Target, an acyl carrier protein from Lactobacillales: MTFEKIQAIIVDQLDKEEAEVQLTTNFREDLEADSLDLFQIINDIEDEFDIKIETEEGLNTVQDIVNFVEAELKNK

Starting nanobody: QLQLVESGGGLVQAGGSMRLSCAASRNIIDYALGWHRQAPGKQRELVAKIRGTRTSYADSVKGRFTISRDNTKNTVYLQMNSLKVEDTAVYYCAAGQRIWGPIYWGQGTQVTVSS

Structure prediction before any mutation:
């Protein structure tokens, strides 16, 4: 499912526990991610779902990313 | 504006070693610094990152590549050992800060590994 795949990507990039990466998790506040981390996470998501993500604005939580990806998949 | 200039790329035999350098136009102590690479037809990928004293590496290069930096020279390095043909790519130096901030990129340096 979308969340589980996104969770795995974030866990792998940031070397965190699954429990630390939930839908309400905030990238800046909860995970200490920087712009290079986000770049690679976005690339991995684009590859996983075969979509393009051209903006990082408004993608503050894991839920935001899941919502964005699901919207893009519906528009394919 | 932060300017980044890579050097040290070129042609190397498989199994060989190469060191890339990236000179920054100003102090880099507060930046996450990375080396990325892009092979033809592939997306640019993060290969190695250093932030503070913490380093991380893509699985494909762990044990073979080492990122380091010299803050007194505003320079970041990538030591590449046991090179493989699949390491062939343009390598880019990158710097970033907060998650929604800009990424500063160098122009890239070609690394070609021949068998």
């Amino acid at each position: 499912m979308t969340f589980e795949k996104i969770q795995a990507i974030i866990v792998d990039q940031l070397d965190k526990e699954e429990a630390e990466v939930q839908l309400t998790t905030n990238f800046r506040e909860d995970l200490e991610a920087d712009s290079l981390d986000l770049f690679q996470i976005i690339n991995d998501i684009e590859d996983e779902f075969d979509i393009k993500i051209e903006t990082e604005e408004g993608l503050n939580t894991v839920q935001d990313i899941v919502n964005f990806v699901e919207a893009e998949l519906k528009n394919k | 504006q932060l300017q980044l200039v890579e050097s040290g790329g070129g042609l190397v035999q498989a199994g060989g070693s190469m060191r890339l350098s990236c000179a920054a136009s100003r102090n880099i102590i507060d930046y996450a610094l990375g080396w990325h690479r892009q092979a033809p037809g592939k997306q640019r990928e993060l290969v190695a990152k250093i932030r503070g004293t913490r380093t991380s590496y893509a699985d494909s290069v762990k044990g073979r590549f080492t990122i380091s930096r010299d803050n007194t020279k505003n320079t970041v390095y990538l030591q590449m050992n046991s090179l493989k043909v699949e390491d062939t790519a343009v390598y880019y130096c990158a710097a970033g800060q907060r998650i929604w901030g800009p990424i500063y990129w160098g122009q890239g340096t070609q690394v070609t590994v021949s068998s």

The site runs from the target's acidic E32, D34 and D37 across its hydrophobic L36, L38 and F39, with R28 and N60 at the margin. Residues are numbered sequentially along each chain, not by an antibody scheme. All structures and binding outcomes here are computed, and none comes from an experiment.

## Round 1

What does G101D do in CDR3, where the glycine only grazes the target's S35? It is predicted to improve binding and joins the parent sequence, the best design so far. The aspartate also just grazes S35, so contacts do not explain the gain.

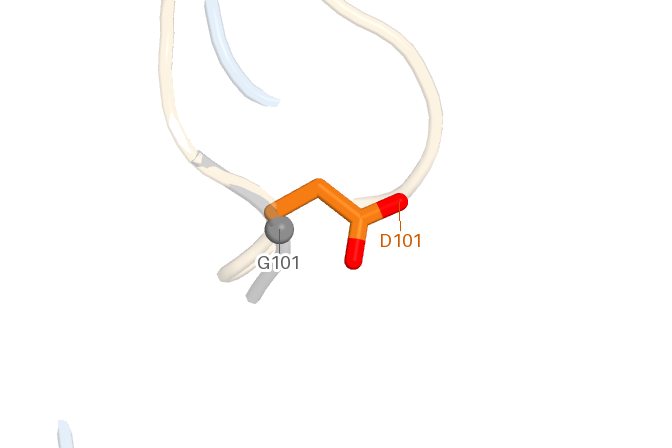
G101D, with old in gray and new in orange; target residues, blue in close-ups, are too distant to appear here. Here and below, any dashes link polar atoms that lie close in one sampled model; some don't hold up in repeat predictions, and the text doesn't count them.

## Round 2

How does A32H fare in CDR1, where alanine rests against the target's D34? The variant is predicted to bind more weakly. Histidine keeps that contact, but the binder's R51 loses its salt bridge to D34, perhaps crowded by the ring.

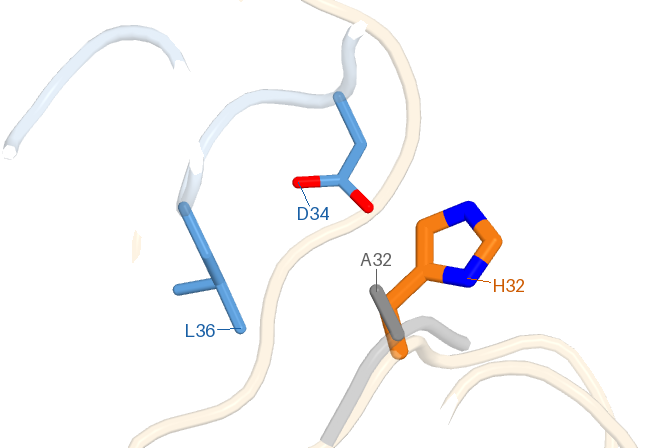
A32H beside target D34 and L36.

## Round 3

What follows from K49Y/W100Q/I103W? The lysine forms salt bridges with target D34 and D37, the tryptophan touches L38, E56 and L59, and the isoleucine covers S35, L36 and F39. These replacements are predicted to impair binding severely, and no reliable pose emerges. Lost charge pairing and disturbed packing could both contribute.

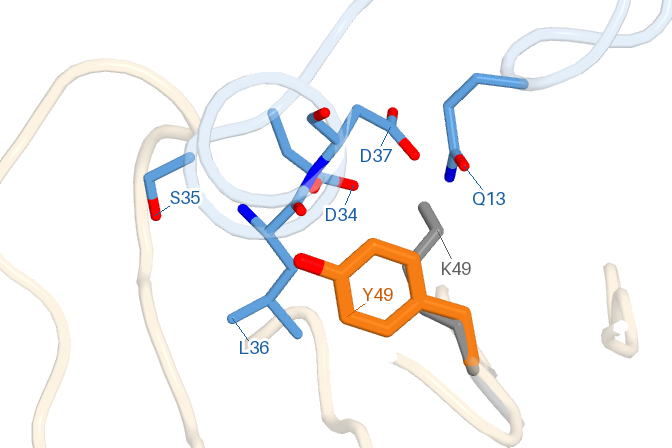
K49Y overlaid on the parent's pose, near target D34, L36 and D37.

## Round 4

What about L33I/G34M/R98I, where the first two residues brush the target's L36 and the arginine faces the like charge of its R28? Predicted binding is much weaker, with no dependable placement. Methionine may not fit where glycine sits, though its effect is not isolated.

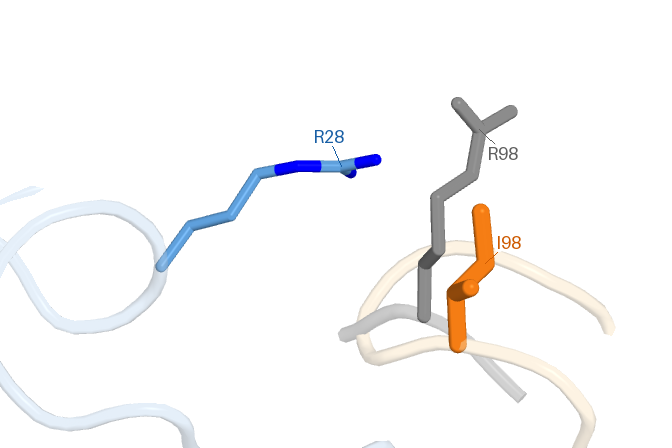
R98I overlaid on the parent's pose, near target R28.

## Round 5

How does K49Y/I99M compare, given that the lysine pairs with target D34 and D37 and the isoleucine touches F27, R28, A33 and L38? The pair is predicted to impair binding greatly. The pose is uncertain, but tyrosine cannot supply lysine's positive charge, a plausible cause.

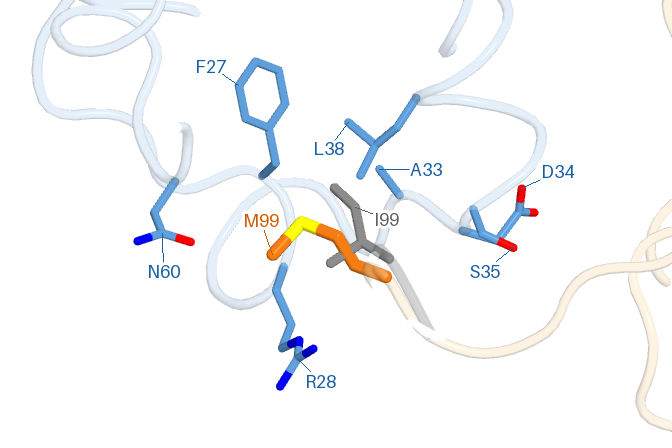
I99M with target residues including F27, R28, A33 and L38.

## Round 6

What happens with R98Y/I99P, which replaces the arginine near target R28 and the isoleucine against F27, R28, A33 and L38? This variant is predicted to bind more tightly and becomes the parent sequence. Tyrosine lies against R28, while proline keeps the isoleucine's partners and adds D34. The binder's A32 now reaches target L36, and its W100 gains contact with target I42 and a hydrogen bond to the L59 backbone. Less charge repulsion and a stiffer CDR3 may both help.

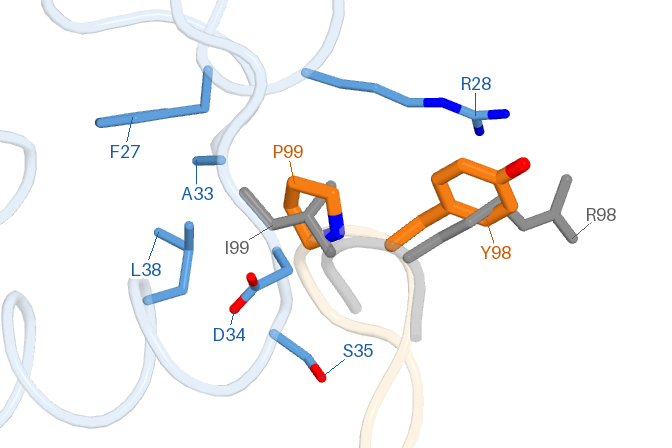
R98Y/I99P among target F27, R28, A33, D34 and L38.

## Round 7

Where does L33M/S56Y/W100N lead? The leucine skims target L36, the serine has no stable partner, and the tryptophan touches L38, I42, E56 and L59, hydrogen bonding to the L59 backbone. The set is predicted to improve binding, and all three are carried forward.

The binder's Y56 meets target Q13 with both packing and a hydrogen bond. Its N100 keeps the backbone bond, adds one to target N60 and touches G58, while M33 of the binder stays marginal. The new polar contacts may outweigh some lost packing around the target's L36, L38 and F39.

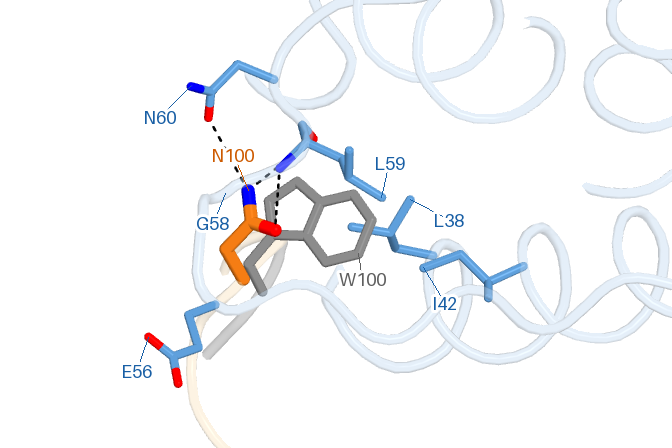
W100N with target L38, G58, L59 and N60.

## Round 8

What is the effect of G34S/R51Y/G96N? Both glycines lightly touch target L36, and the arginine bonds to the E32 backbone and pairs with D34. A large loss of binding is predicted, without a trustworthy pose. Removing the salt bridge or crowding the glycine positions could be responsible.

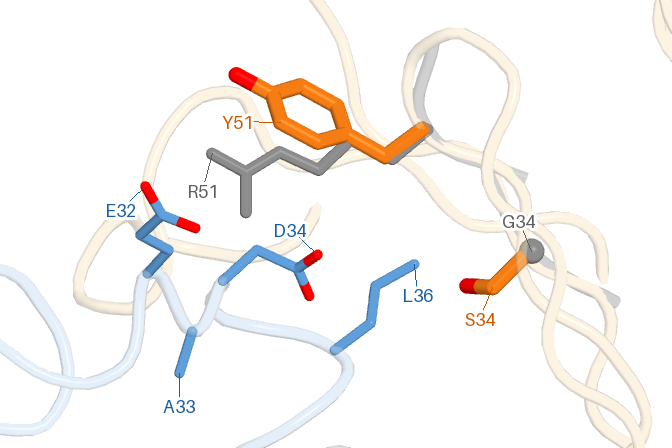
G34S/R51Y overlaid on the parent's pose, near target E32, D34 and L36.

## Round 9

How about K49N/P99H, changing the lysine that bridges target D34 and D37 and the proline against F27, R28, A33 and D34? The variant is predicted to bind far more weakly and cannot be placed reliably. Lost charge is again a suspect, as is histidine's bulk.

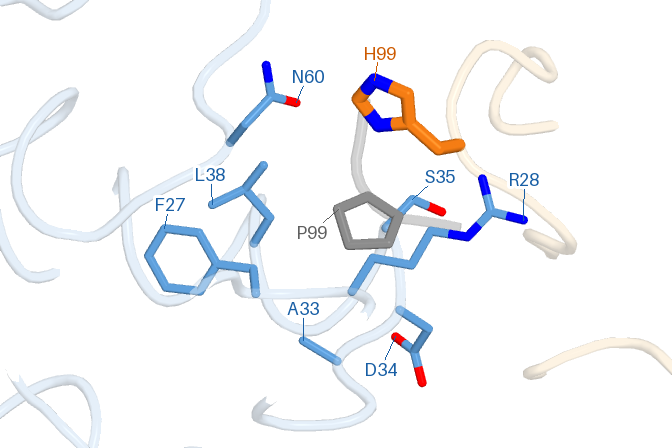
P99H overlaid on the parent's pose, near target F27, R28, A33 and D34.

## Round 10

What does Y98L change, where tyrosine lies against the target's R28? It is predicted to impair binding. Leucine still touches R28, but the binder's N100 loses target G58 and its bond to the L59 backbone. The aromatic ring may help position the loop.

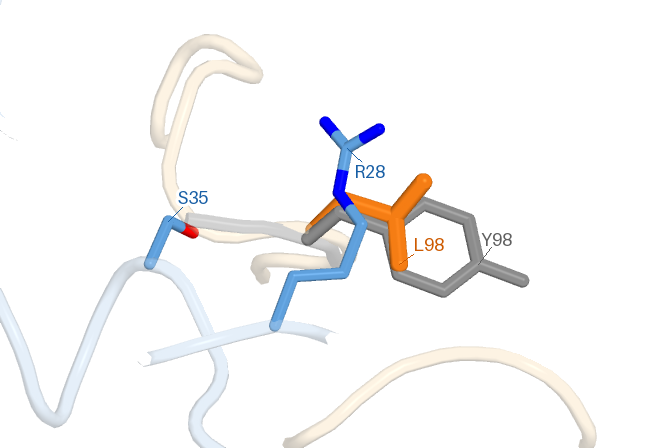
Y98L beside target R28 and S35.

## Round 11

What comes of A32L/M33Y/Y98D, where alanine meets target D34, methionine grazes L36 and tyrosine rests on R28? Binding is predicted to weaken sharply, and the pose changes. The leucine lands on target F39, while the other two new residues find no lasting partner. Extra bulk in CDR1 and loss of the CDR3 ring may disfavor the earlier fit.

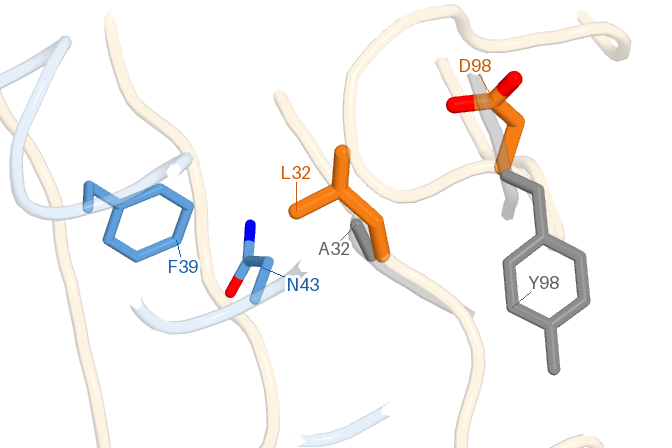
A32L/Y98D near target F39 and N43, with the parent overlaid on the new pose.

## Round 12

How does R54Y fare in CDR2, where arginine just reaches the target's L14? Predicted binding is essentially unchanged, so the parent sequence stays. Tyrosine only skims target L14 and D15, suggesting a peripheral position, although the binder's R51 gains a salt bridge to target D37.

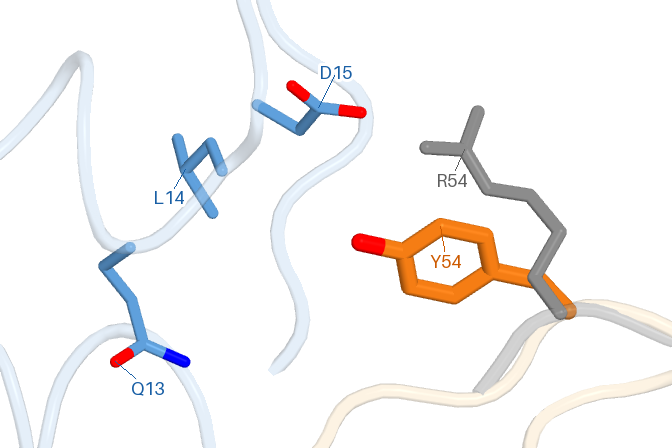
R54Y near target Q13, L14 and D15.

## Round 13

What does M33Y/I103L do, with methionine brushing target L36 and isoleucine covering S35, L36 and F39? The pair is predicted to impair binding heavily. Both positions keep their partners and the binder's P99 gains target L38, but its R51 loses the bond to the target's E32 backbone. These small shifts hardly explain so large a drop.

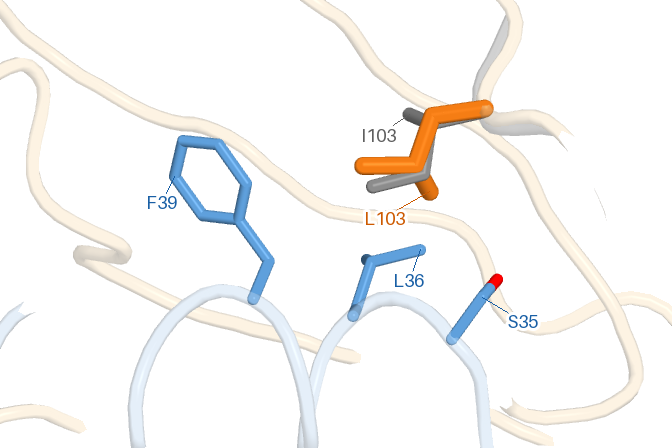
I103L against target S35, L36 and F39.

## Round 14

And D101W/I103L, which changes that same isoleucine along with the aspartate grazing target S35? This variant is predicted to bind much more weakly, with no settled pose. Sharing I103L with the previous round suggests that isoleucine's shape matters, but neither round isolates it.

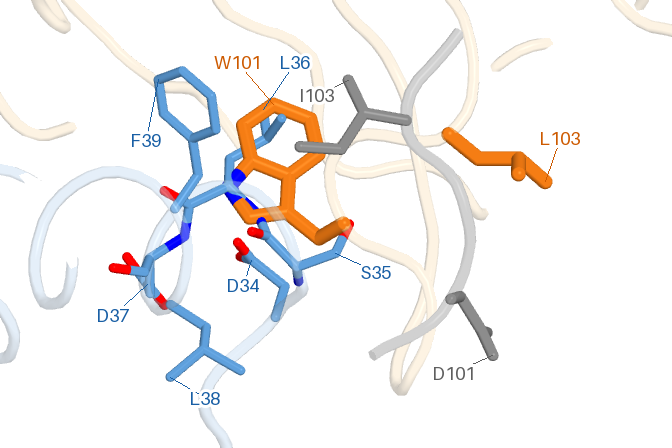
D101W/I103L overlaid on the parent's pose, near target S35, L36 and F39.

## Round 15

What results from Y56L/D101L, where tyrosine hydrogen bonds to target Q13 and aspartate skims S35? Weaker binding is predicted. The leucines make only glancing contact, and the Q13 bond is gone. The binder's P99 trades target F27 for L38, and its N100 loses target G58 and the L59 bond, so both loops may contribute.

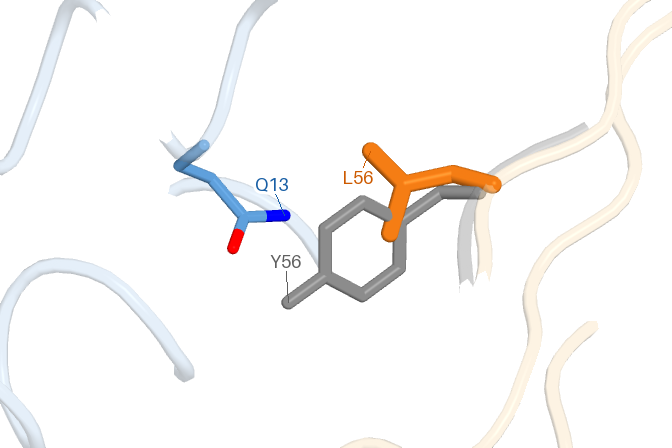
Y56L beside target Q13.

## Round 16

How does R51V/Q97N compare, when the arginine holds target E32 and D34 and the glutamine's backbone bonds to S35? It is predicted to impair binding severely. Valine meets target F39 instead, asparagine only brushes R28 and S35, and the binder's N100 loses target G58 and L59. Losing these polar anchors probably lets the binder shift.

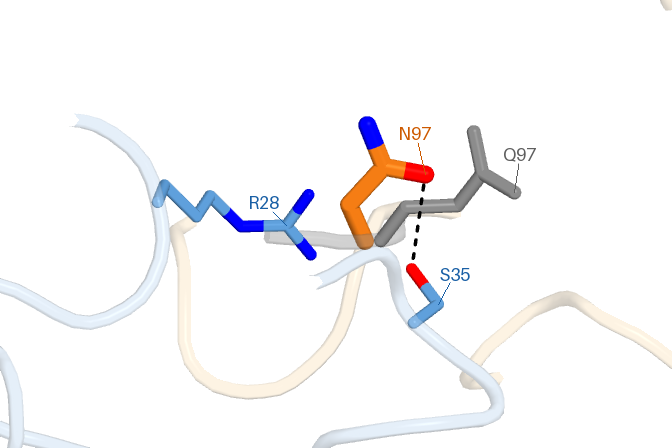
Q97N near target R28 and S35, with the parent overlaid on the new pose.

## Round 17

What happens with P99A/N100Y, where proline touches target F27, R28, A33 and D34, and asparagine engages G58, L59 and N60? The variant is predicted to bind more weakly. Alanine gains a backbone bond to A33 but gives up F27 and D34. Tyrosine packs more broadly yet lacks the N60 bond, and the binder's Q97 loses a bond to target S35. The added surface apparently does not repay these losses.

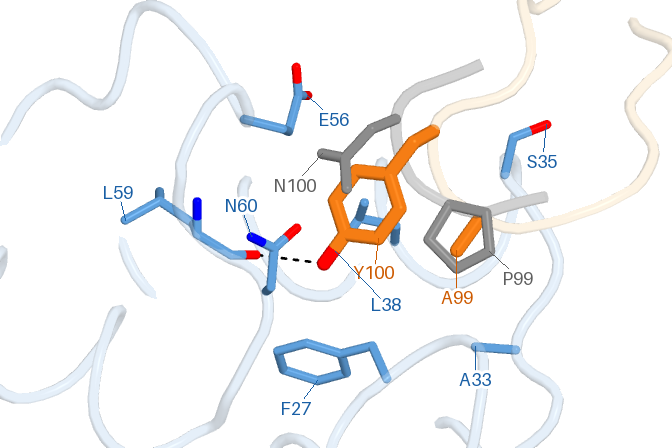
P99A/N100Y among target F27, A33, L38, L59 and N60.

## The resulting design

The best design comes from round 7 and carries L33M/S56Y/R98Y/I99P/W100N/G101D. It has a confidently modelled interface and is predicted to bind far more tightly than the start.

Its sequence: QLQLVESGGGLVQAGGSMRLSCAASRNIIDYAMGWHRQAPGKQRELVAKIRGTRTYYADSVKGRFTISRDNTKNTVYLQMNSLKVEDTAVYYCAAGQYPNDPIYWGQGTQVTVSS

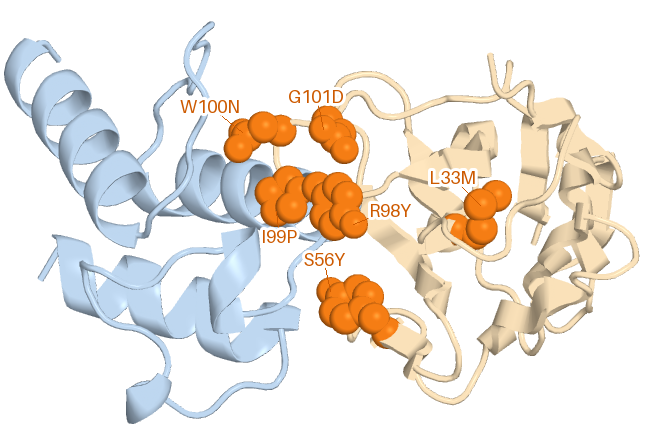
The whole complex, with the target pale blue, the binder pale orange and side chains that differ from the start as orange spheres.

The predictions favor a binder with positive K49 and R51 facing the target's acidic patch, and with I103 and the framework's H36 and W105 covering the target's F39. In CDR3 they favor an aromatic Y98 against target R28, a rigid P99, a compact N100 that hydrogen bonds to target L59 and N60, and aspartate at 101. The binder's Y56 extends the interface to target Q13.

They disfavor removing the charge at binder positions 49 and 51, enlarging A32, or exchanging Y98 for leucine. Replacing the binder's G34 or I103 also looks risky, though that evidence, like the evidence for the two charges, comes only from combined replacements.